# Editing a nanobody against an AlpA family regulator

Target, an AlpA family transcriptional regulator from Burkholderiaceae: MSSLISINNPIIRIKAVKQLTGVGSSTLYYHVSKGLYPKPIKLGEKMSGWLTSEVLAIQAARVAGQSDDEIKALVQRLSIERTQVTV

Starting nanobody, numbered sequentially along the chain: QVQLVESGGGLVQAGGSLRLSCAASGFTFPIYAYRWYRQAPGKEREWVAAIDTGIGITYYADSVKGRFTISRDNAKNTVYLQMNSLKPEDTAVYYCNVLALNDRGHFDDYWGQGTQVTVSA

A model of the two together, with the target as the first chain:
Amino acid sequence: MSSLISINNPIIRIKAVKQLTGVGSSTLYYHVSKGLYPKPIKLGEKMSGWLTSEVLAIQAARVAGQSDDEIKALVQRLSIERTQVTV
Amino acid sequence: QVQLVESGGGLVQAGGSLRLSCAASGFTFPIYAYRWYRQAPGKEREWVAAIDTGIGITYYADSVKGRFTISRDNAKNTVYLQMNSLKPEDTAVYYCNVLALNDRGHFDDYWGQGTQVTVSA
Repeated sequence: MSSLISINNPIIRIKAVKQLTGVGSSTLYYHVSKGLYPKPIKLGEKMSGWLTSEVLAIQAARVAGQSDDEIKALVQRLSIERTQVTV
Repeated sequence: QVQLVESGGGLVQAGGSLRLSCAASGFTFPIYAYRWYRQAPGKEREWVAAIDTGIGITYYADSVKGRFTISRDNAKNTVYLQMNSLKPEDTAVYYCNVLALNDRGHFDDYWGQGTQVTVSA
């Protein structure tokens, strides 16, 4: 699995994501469905969360004025990085 | 209706300071971030700084990092840009911008009229 999951990059749950971003749950999942936000990581049967680093990366890109196309590209890169094993 | 009004621009000598203000009014939907952009004559508008409305993380373009500080006053619905150690290259029209999240989940930009900042050598 990805080496991006570490003690300094915790997986945070929806409440913390809402607090960090100010974006409500329905909007967050809508953006996921459009490729505008990273997919949550399944932690269990009814538990999902996001990597803190990915949440902050999307936030930074948005506030710096990146377009929806640039955001989608960033989401794809993060998704790949999340799952890659460095050899 | 929705209004963004900048103030605080002017003429200043290099090495000086200015504080820009932007008063936001008329928003009926969540503001995601307050931003400052600038546009020098003959150049494209460029992003300068932002502050989010979540926990208030601040962001800066490399060209202004360490010299400019963005802040906001929630009680006044006002965002500020403190500009220190000004250089002639900072001469531009400065625009306040609001990134808002509409009821369809799309981000929309709202722009102020701009305020002129002129930094003389």

The site is largely helical. On one side, the nanobody's CDR1, CDR2 and framework Trp47 meet the target's Gln59, Ala60, Arg62, Val63 and Ala64. On the other, CDR3 reaches the target's Val23, Thr27 and His31.

All structures and binding outcomes here are computed, not measured. Each candidate is compared with the baseline, the best design so far, and every edit is in the nanobody.

## Candidate 1

Problem: What does A33Y/Y59F do to CDR1 and CDR2?

Solution: Predicted binding is much weaker. In the baseline, the binder's Ala33 and Tyr59 both rest against target Val63, and Tyr59 also meets target Ala60. The candidate has no reliable pose. A ring at 33 may crowd Val63, but the lost hydroxyl at 59 could also matter.

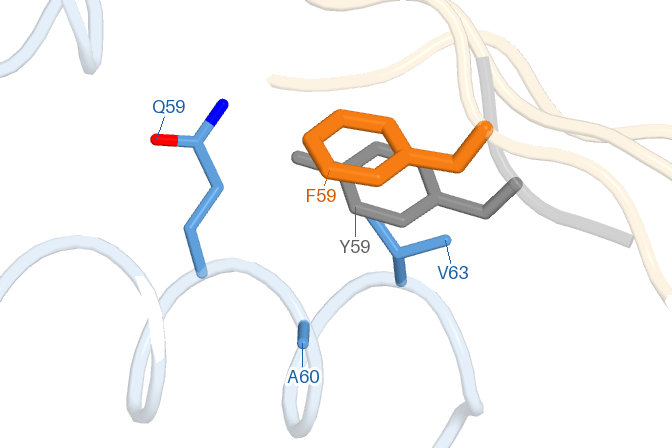
Y59F near target Gln59, Ala60 and Val63, with the old side chain gray, the new one orange and target residues blue. Dashes in these pictures mark polar contacts in a single prediction; a bond that most other predictions lack is treated as absent in the text.

## Candidate 2

Problem: How does R35S/Y59F fare?

Solution: It ranks far lower, with no dependable pose. The binder's Arg35 hydrogen-bonds to the backbone of target Arg62 and lies against Val63. Serine is probably too short to do either, although Y59F is again present and may contribute.

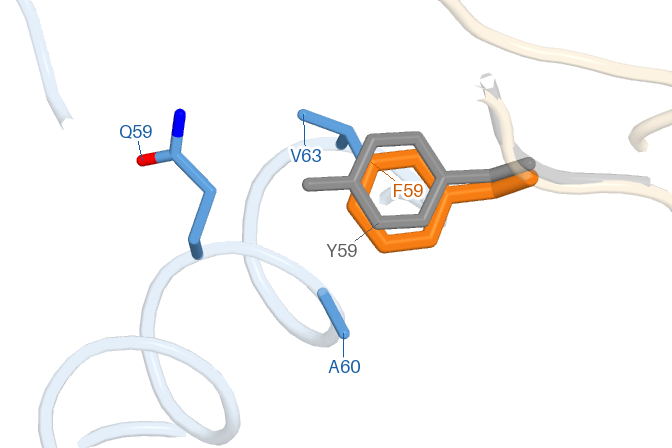
Y59F, overlaid on the baseline pose, near target Gln59, Ala60 and Val63.

## Candidate 3

Problem: What happens with R104Y in CDR3?

Solution: The edit is predicted to be tolerated, without gain, and the baseline stays. Arginine and tyrosine both only graze target Tyr30, which suggests that neither charge nor ring matters much here.

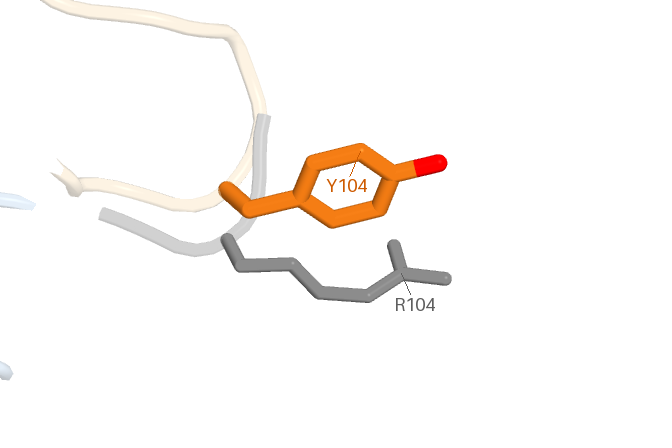
R104Y, with no target residue close enough to be drawn.

## Candidate 4

Problem: What is the effect of F107I in CDR3?

Solution: Predicted affinity is much lower. The binder's Phe107 lies against target His31 and Arg62, whose flat side-chain groups suit an aromatic partner. The isoleucine variant finds no convincing pose, suggesting that a branched hydrophobic group cannot stand in for the ring.

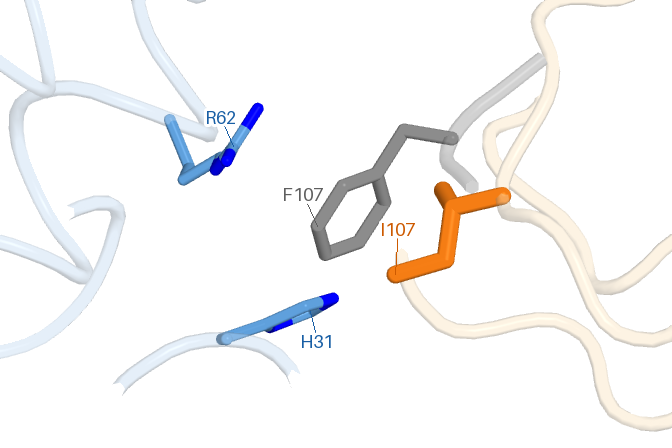
F107I, overlaid on the baseline pose, near target His31 and Arg62.

## Candidate 5

Problem: How does Y32K/A50F, in CDR1 and CDR2, compare?

Solution: It underperforms badly in silico, and its pose is uncertain. The binder's Tyr32 contacts target Val23 and Arg62 and hydrogen-bonds to Gln59, while its Ala50 sits against target Val63. Lysine trades the ring for a positive charge near Arg62, and phenylalanine adds bulk. Either could be responsible.

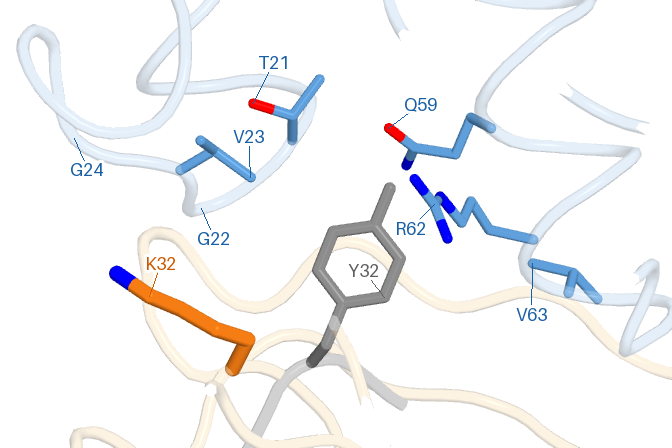
Y32K near target Val23, Gln59, Arg62 and Val63.

## Candidate 6

Problem: What comes of A33L/I57L in CDR1 and CDR2?

Solution: The pair is predicted to be very damaging, leaving no trustworthy pose. The binder's Ala33 sits against target Val63, whereas its Ile57 only brushes target Leu56. Crowding at 33 would fit candidate 1 too, but neither candidate isolates it.

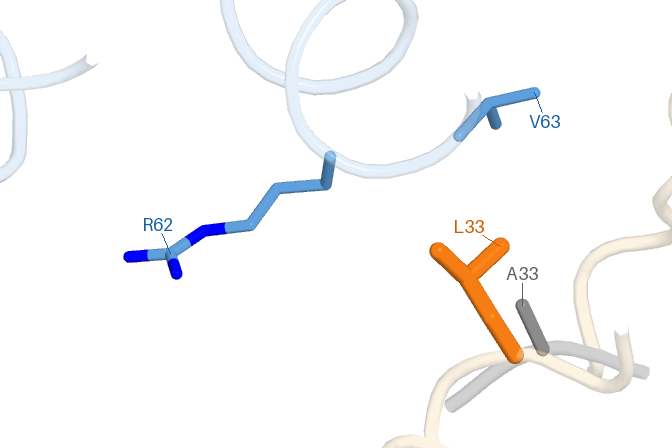
A33L near target Arg62 and Val63.

## Candidate 7

Problem: Where does A50I/F107Y rank?

Solution: It ranks far lower and cannot be placed reliably. Isoleucine enlarges the binder's Ala50 beside target Val63, and tyrosine adds a hydroxyl to the ring that meets target His31 and Arg62. Either spot may lack room.

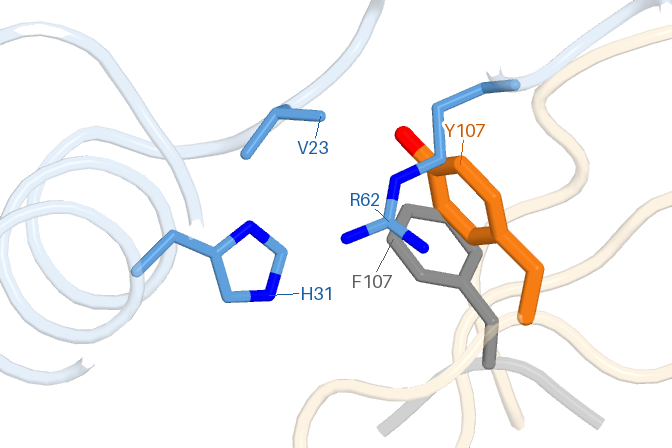
F107Y near target Val23, His31 and Arg62.

## Candidate 8

Problem: What does D52F do in CDR2?

Solution: Predicted binding is much weaker, and no clear pose emerges. The binder's Asp52 hydrogen-bonds to target Gln59. Phenylalanine cannot make that bond, and it puts a bulky nonpolar ring beside a polar amide, a plausible mismatch in both size and chemistry.

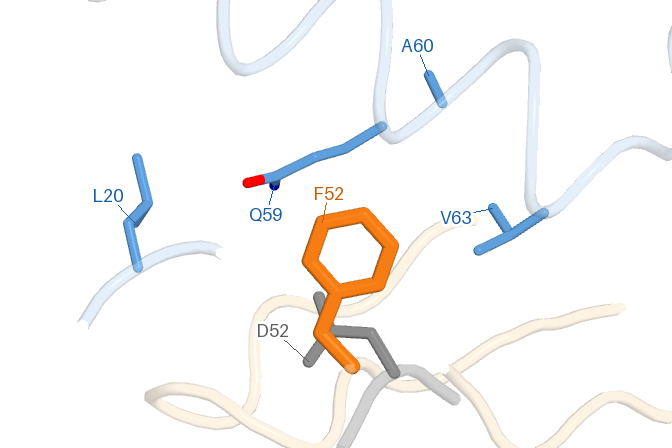
D52F near target Leu20, Gln59, Ala60 and Val63.

## Candidate 9

Problem: How does CDR3 respond to L99Q/F107Y?

Solution: Predicted affinity drops sharply, and the pose is unresolved. The binder's Leu99 only skims target Arg62, while Phe107 rests on Arg62 and His31. F107Y is shared with candidate 7, which makes the hydroxyl a suspect, though it is never tested alone.

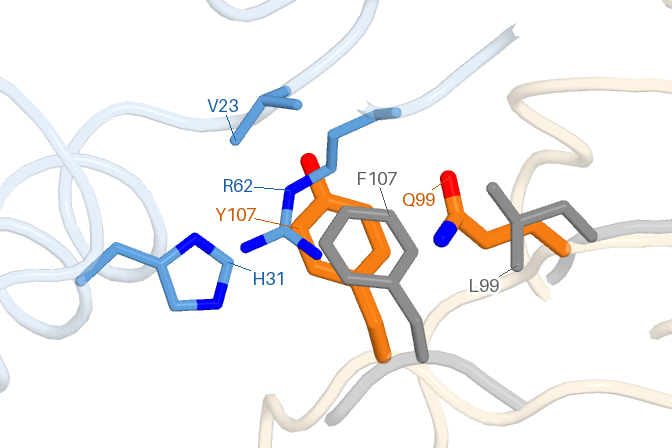
F107Y and L99Q near target Val23, His31 and Arg62.

## Candidate 10

Problem: What follows from G54N in CDR2?

Solution: Predicted affinity is higher, and this candidate becomes the baseline. The binder's Gly54 has only faint contact with the target from Gln19 to Gly22, where a helix gives way to a loop. Asn54 hydrogen-bonds to the backbone of Gln19 and Leu20 and nestles against Thr21 and Gly22. Helix ends often expose backbone groups that suit an amide.

The binder's Asp52 loses its bond to target Gln59, and its Ile55 loosens from target Leu20, but the new contacts apparently outweigh these losses.

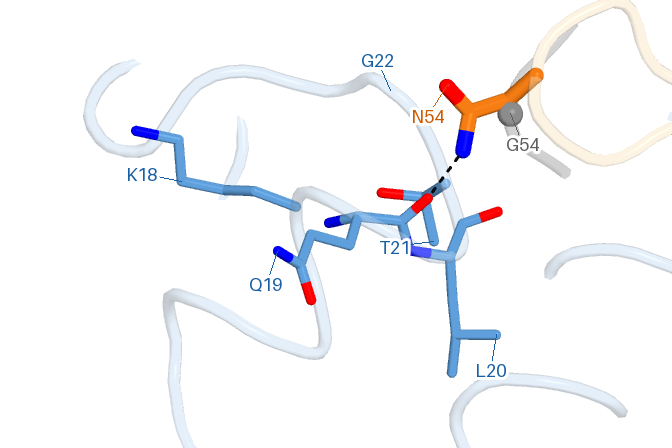
G54N near target Lys18, Gln19, Leu20, Thr21 and Gly22.

## Candidate 11

Problem: How does D52E/G105P, in CDR2 and CDR3, perform?

Solution: It outperforms the baseline by a wide margin in silico and replaces it. The binder's Pro105 keeps glycine's backbone hydrogen bond to target His31 and adds packing against Thr27 and Tyr30. Proline offers a compact nonpolar surface and may also stiffen the loop.

Where the binder's Asp52 grazes target Gln59, Glu52 grazes Gln59 and Val63. The binder's Tyr59 also gains a hydrogen bond to target Gln59. Proline has the more visible role, but the two edits cannot be credited separately.

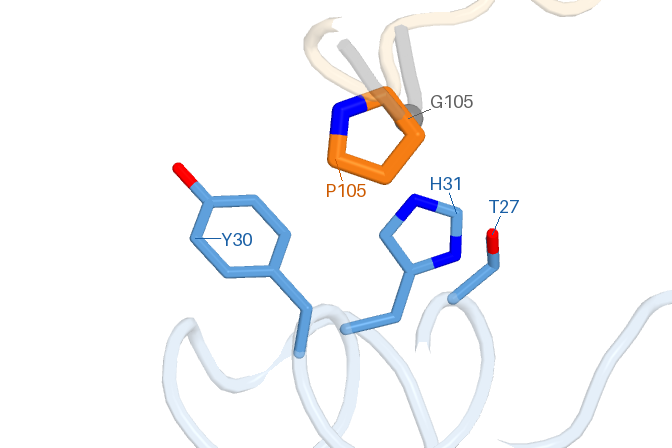
G105P near target Thr27, Tyr30 and His31.

## Candidate 12

Problem: What does H106D/D108E change in CDR3?

Solution: Predicted binding is about the same, so the baseline holds. Binder position 106 only brushes target Tyr30 with either side chain, and 108 has no lasting target contact with either acid. Both appear peripheral.

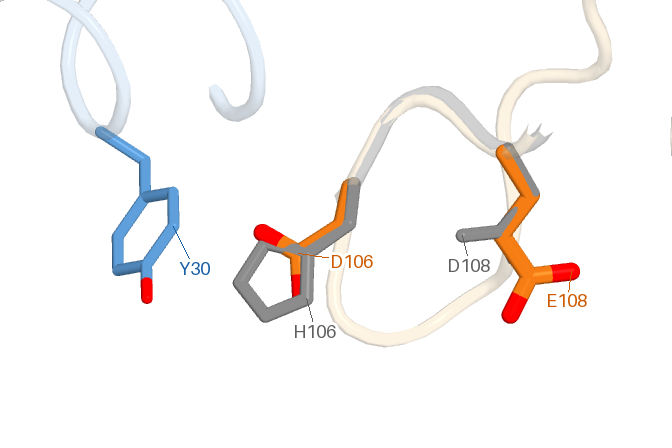
H106D and D108E, shown with target Tyr30.

## Candidate 13

Problem: What about H106D alone?

Solution: It ranks level with the baseline and is not kept. The faint contact between the binder's His106 and target Tyr30 disappears, evidently at little cost.

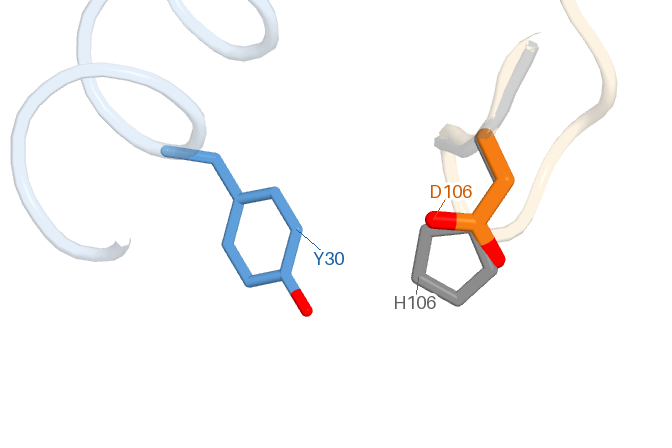
H106D, shown with target Tyr30.

## Candidate 14

Problem: How does Y32I in CDR1 fare?

Solution: Predicted affinity is far lower. The binder's Tyr32 lies against target Val23 and hydrogen-bonds to Gln59, whereas Ile32 keeps no stable contact. The binder also loses the bonds from its Trp47 to the target's Val63 backbone and from its Tyr59 to target Gln59. The ring and hydroxyl may therefore help seat the wider interface, which would also fit candidate 5.

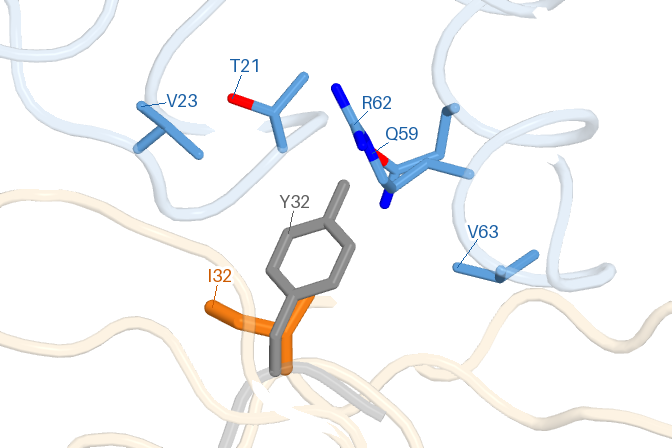
Y32I near target Thr21, Val23, Gln59, Arg62 and Val63.

## Candidate 15

Problem: What results from I57S/H106D in CDR2 and CDR3?

Solution: The pair is predicted to be tolerated, and the baseline remains. The binder's Ile57 and His106 only skim target Gln59 and Tyr30, respectively, and neither replacement holds a contact. Position 57 seems not to need a hydrophobic side chain.

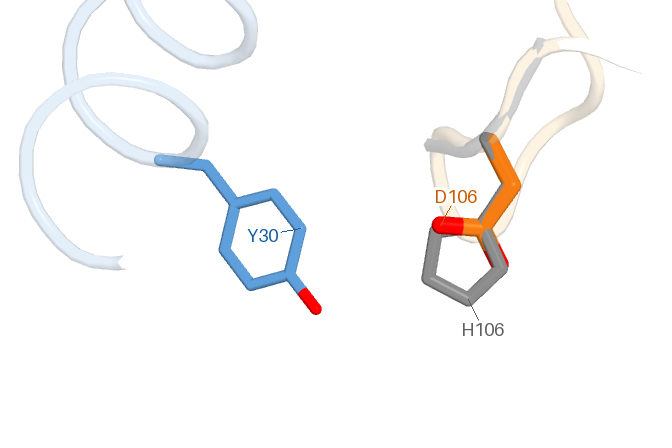
H106D, shown with target Tyr30.

## Candidate 16

Problem: How does I55V/L101M, in CDR2 and CDR3, compare?

Solution: Predicted binding is weaker, so neither edit is kept. The binder's Ile55 brushes target Gln19 and Leu20, while the shorter valine reaches only Gln19. Met101 rests on target Thr27, as Leu101 does. These small contact changes do not clearly explain the drop.

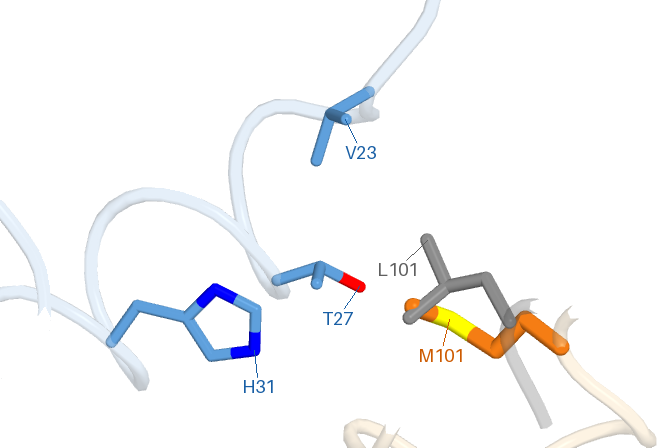
L101M near target Val23, Thr27 and His31.

## What the target wants

The best design is candidate 11, carrying D52E/G54N/G105P: QVQLVESGGGLVQAGGSLRLSCAASGFTFPIYAYRWYRQAPGKEREWVAAIETNIGITYYADSVKGRFTISRDNAKNTVYLQMNSLKPEDTAVYYCNVLALNDRPHFDDYWGQGTQVTVSA

It ranks far higher than the starting nanobody, and its predicted interface is confident.

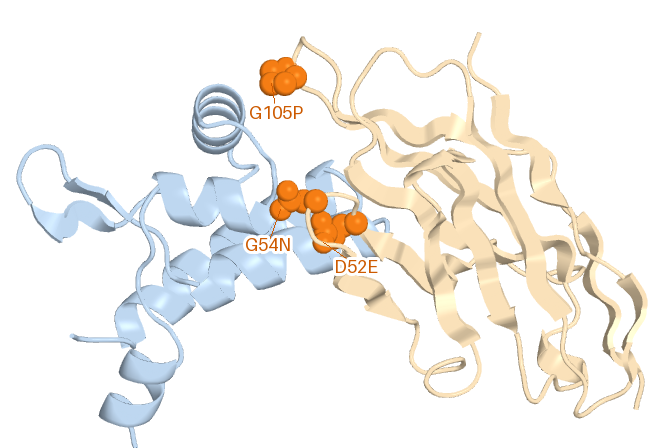
The final complex, with the target pale blue, the binder pale orange and side chains that differ from the start as orange spheres.

The predictions favor aromatic rings at two binder positions: Tyr32, against target Val23 and bonded to Gln59, and Phe107, against target His31 and Arg62. They favor an amide at binder 54 for the backbone of target Gln19 and Leu20. Pro105, against target Thr27 and Tyr30, is favored together with Glu52, and the binder's Leu101 adds nonpolar packing on Thr27.

Around target Val63, the modelled interface uses the binder's long Arg35 and aromatic Trp47 for backbone hydrogen bonds, with small Ala50 packed alongside. The binder's Tyr59 covers target Ala60 and Val63 and bonds to Gln59. Binder positions 57, 104, 106 and 108 accept the changes tried without predicted gain.

The predictions argue against isoleucine at binder 32 or 107 and phenylalanine at 52. On the less certain evidence of paired edits, they also discourage enlarging Ala33 or Ala50, shortening Arg35, removing the Tyr59 hydroxyl, adding one to Phe107, or combining I55V with L101M.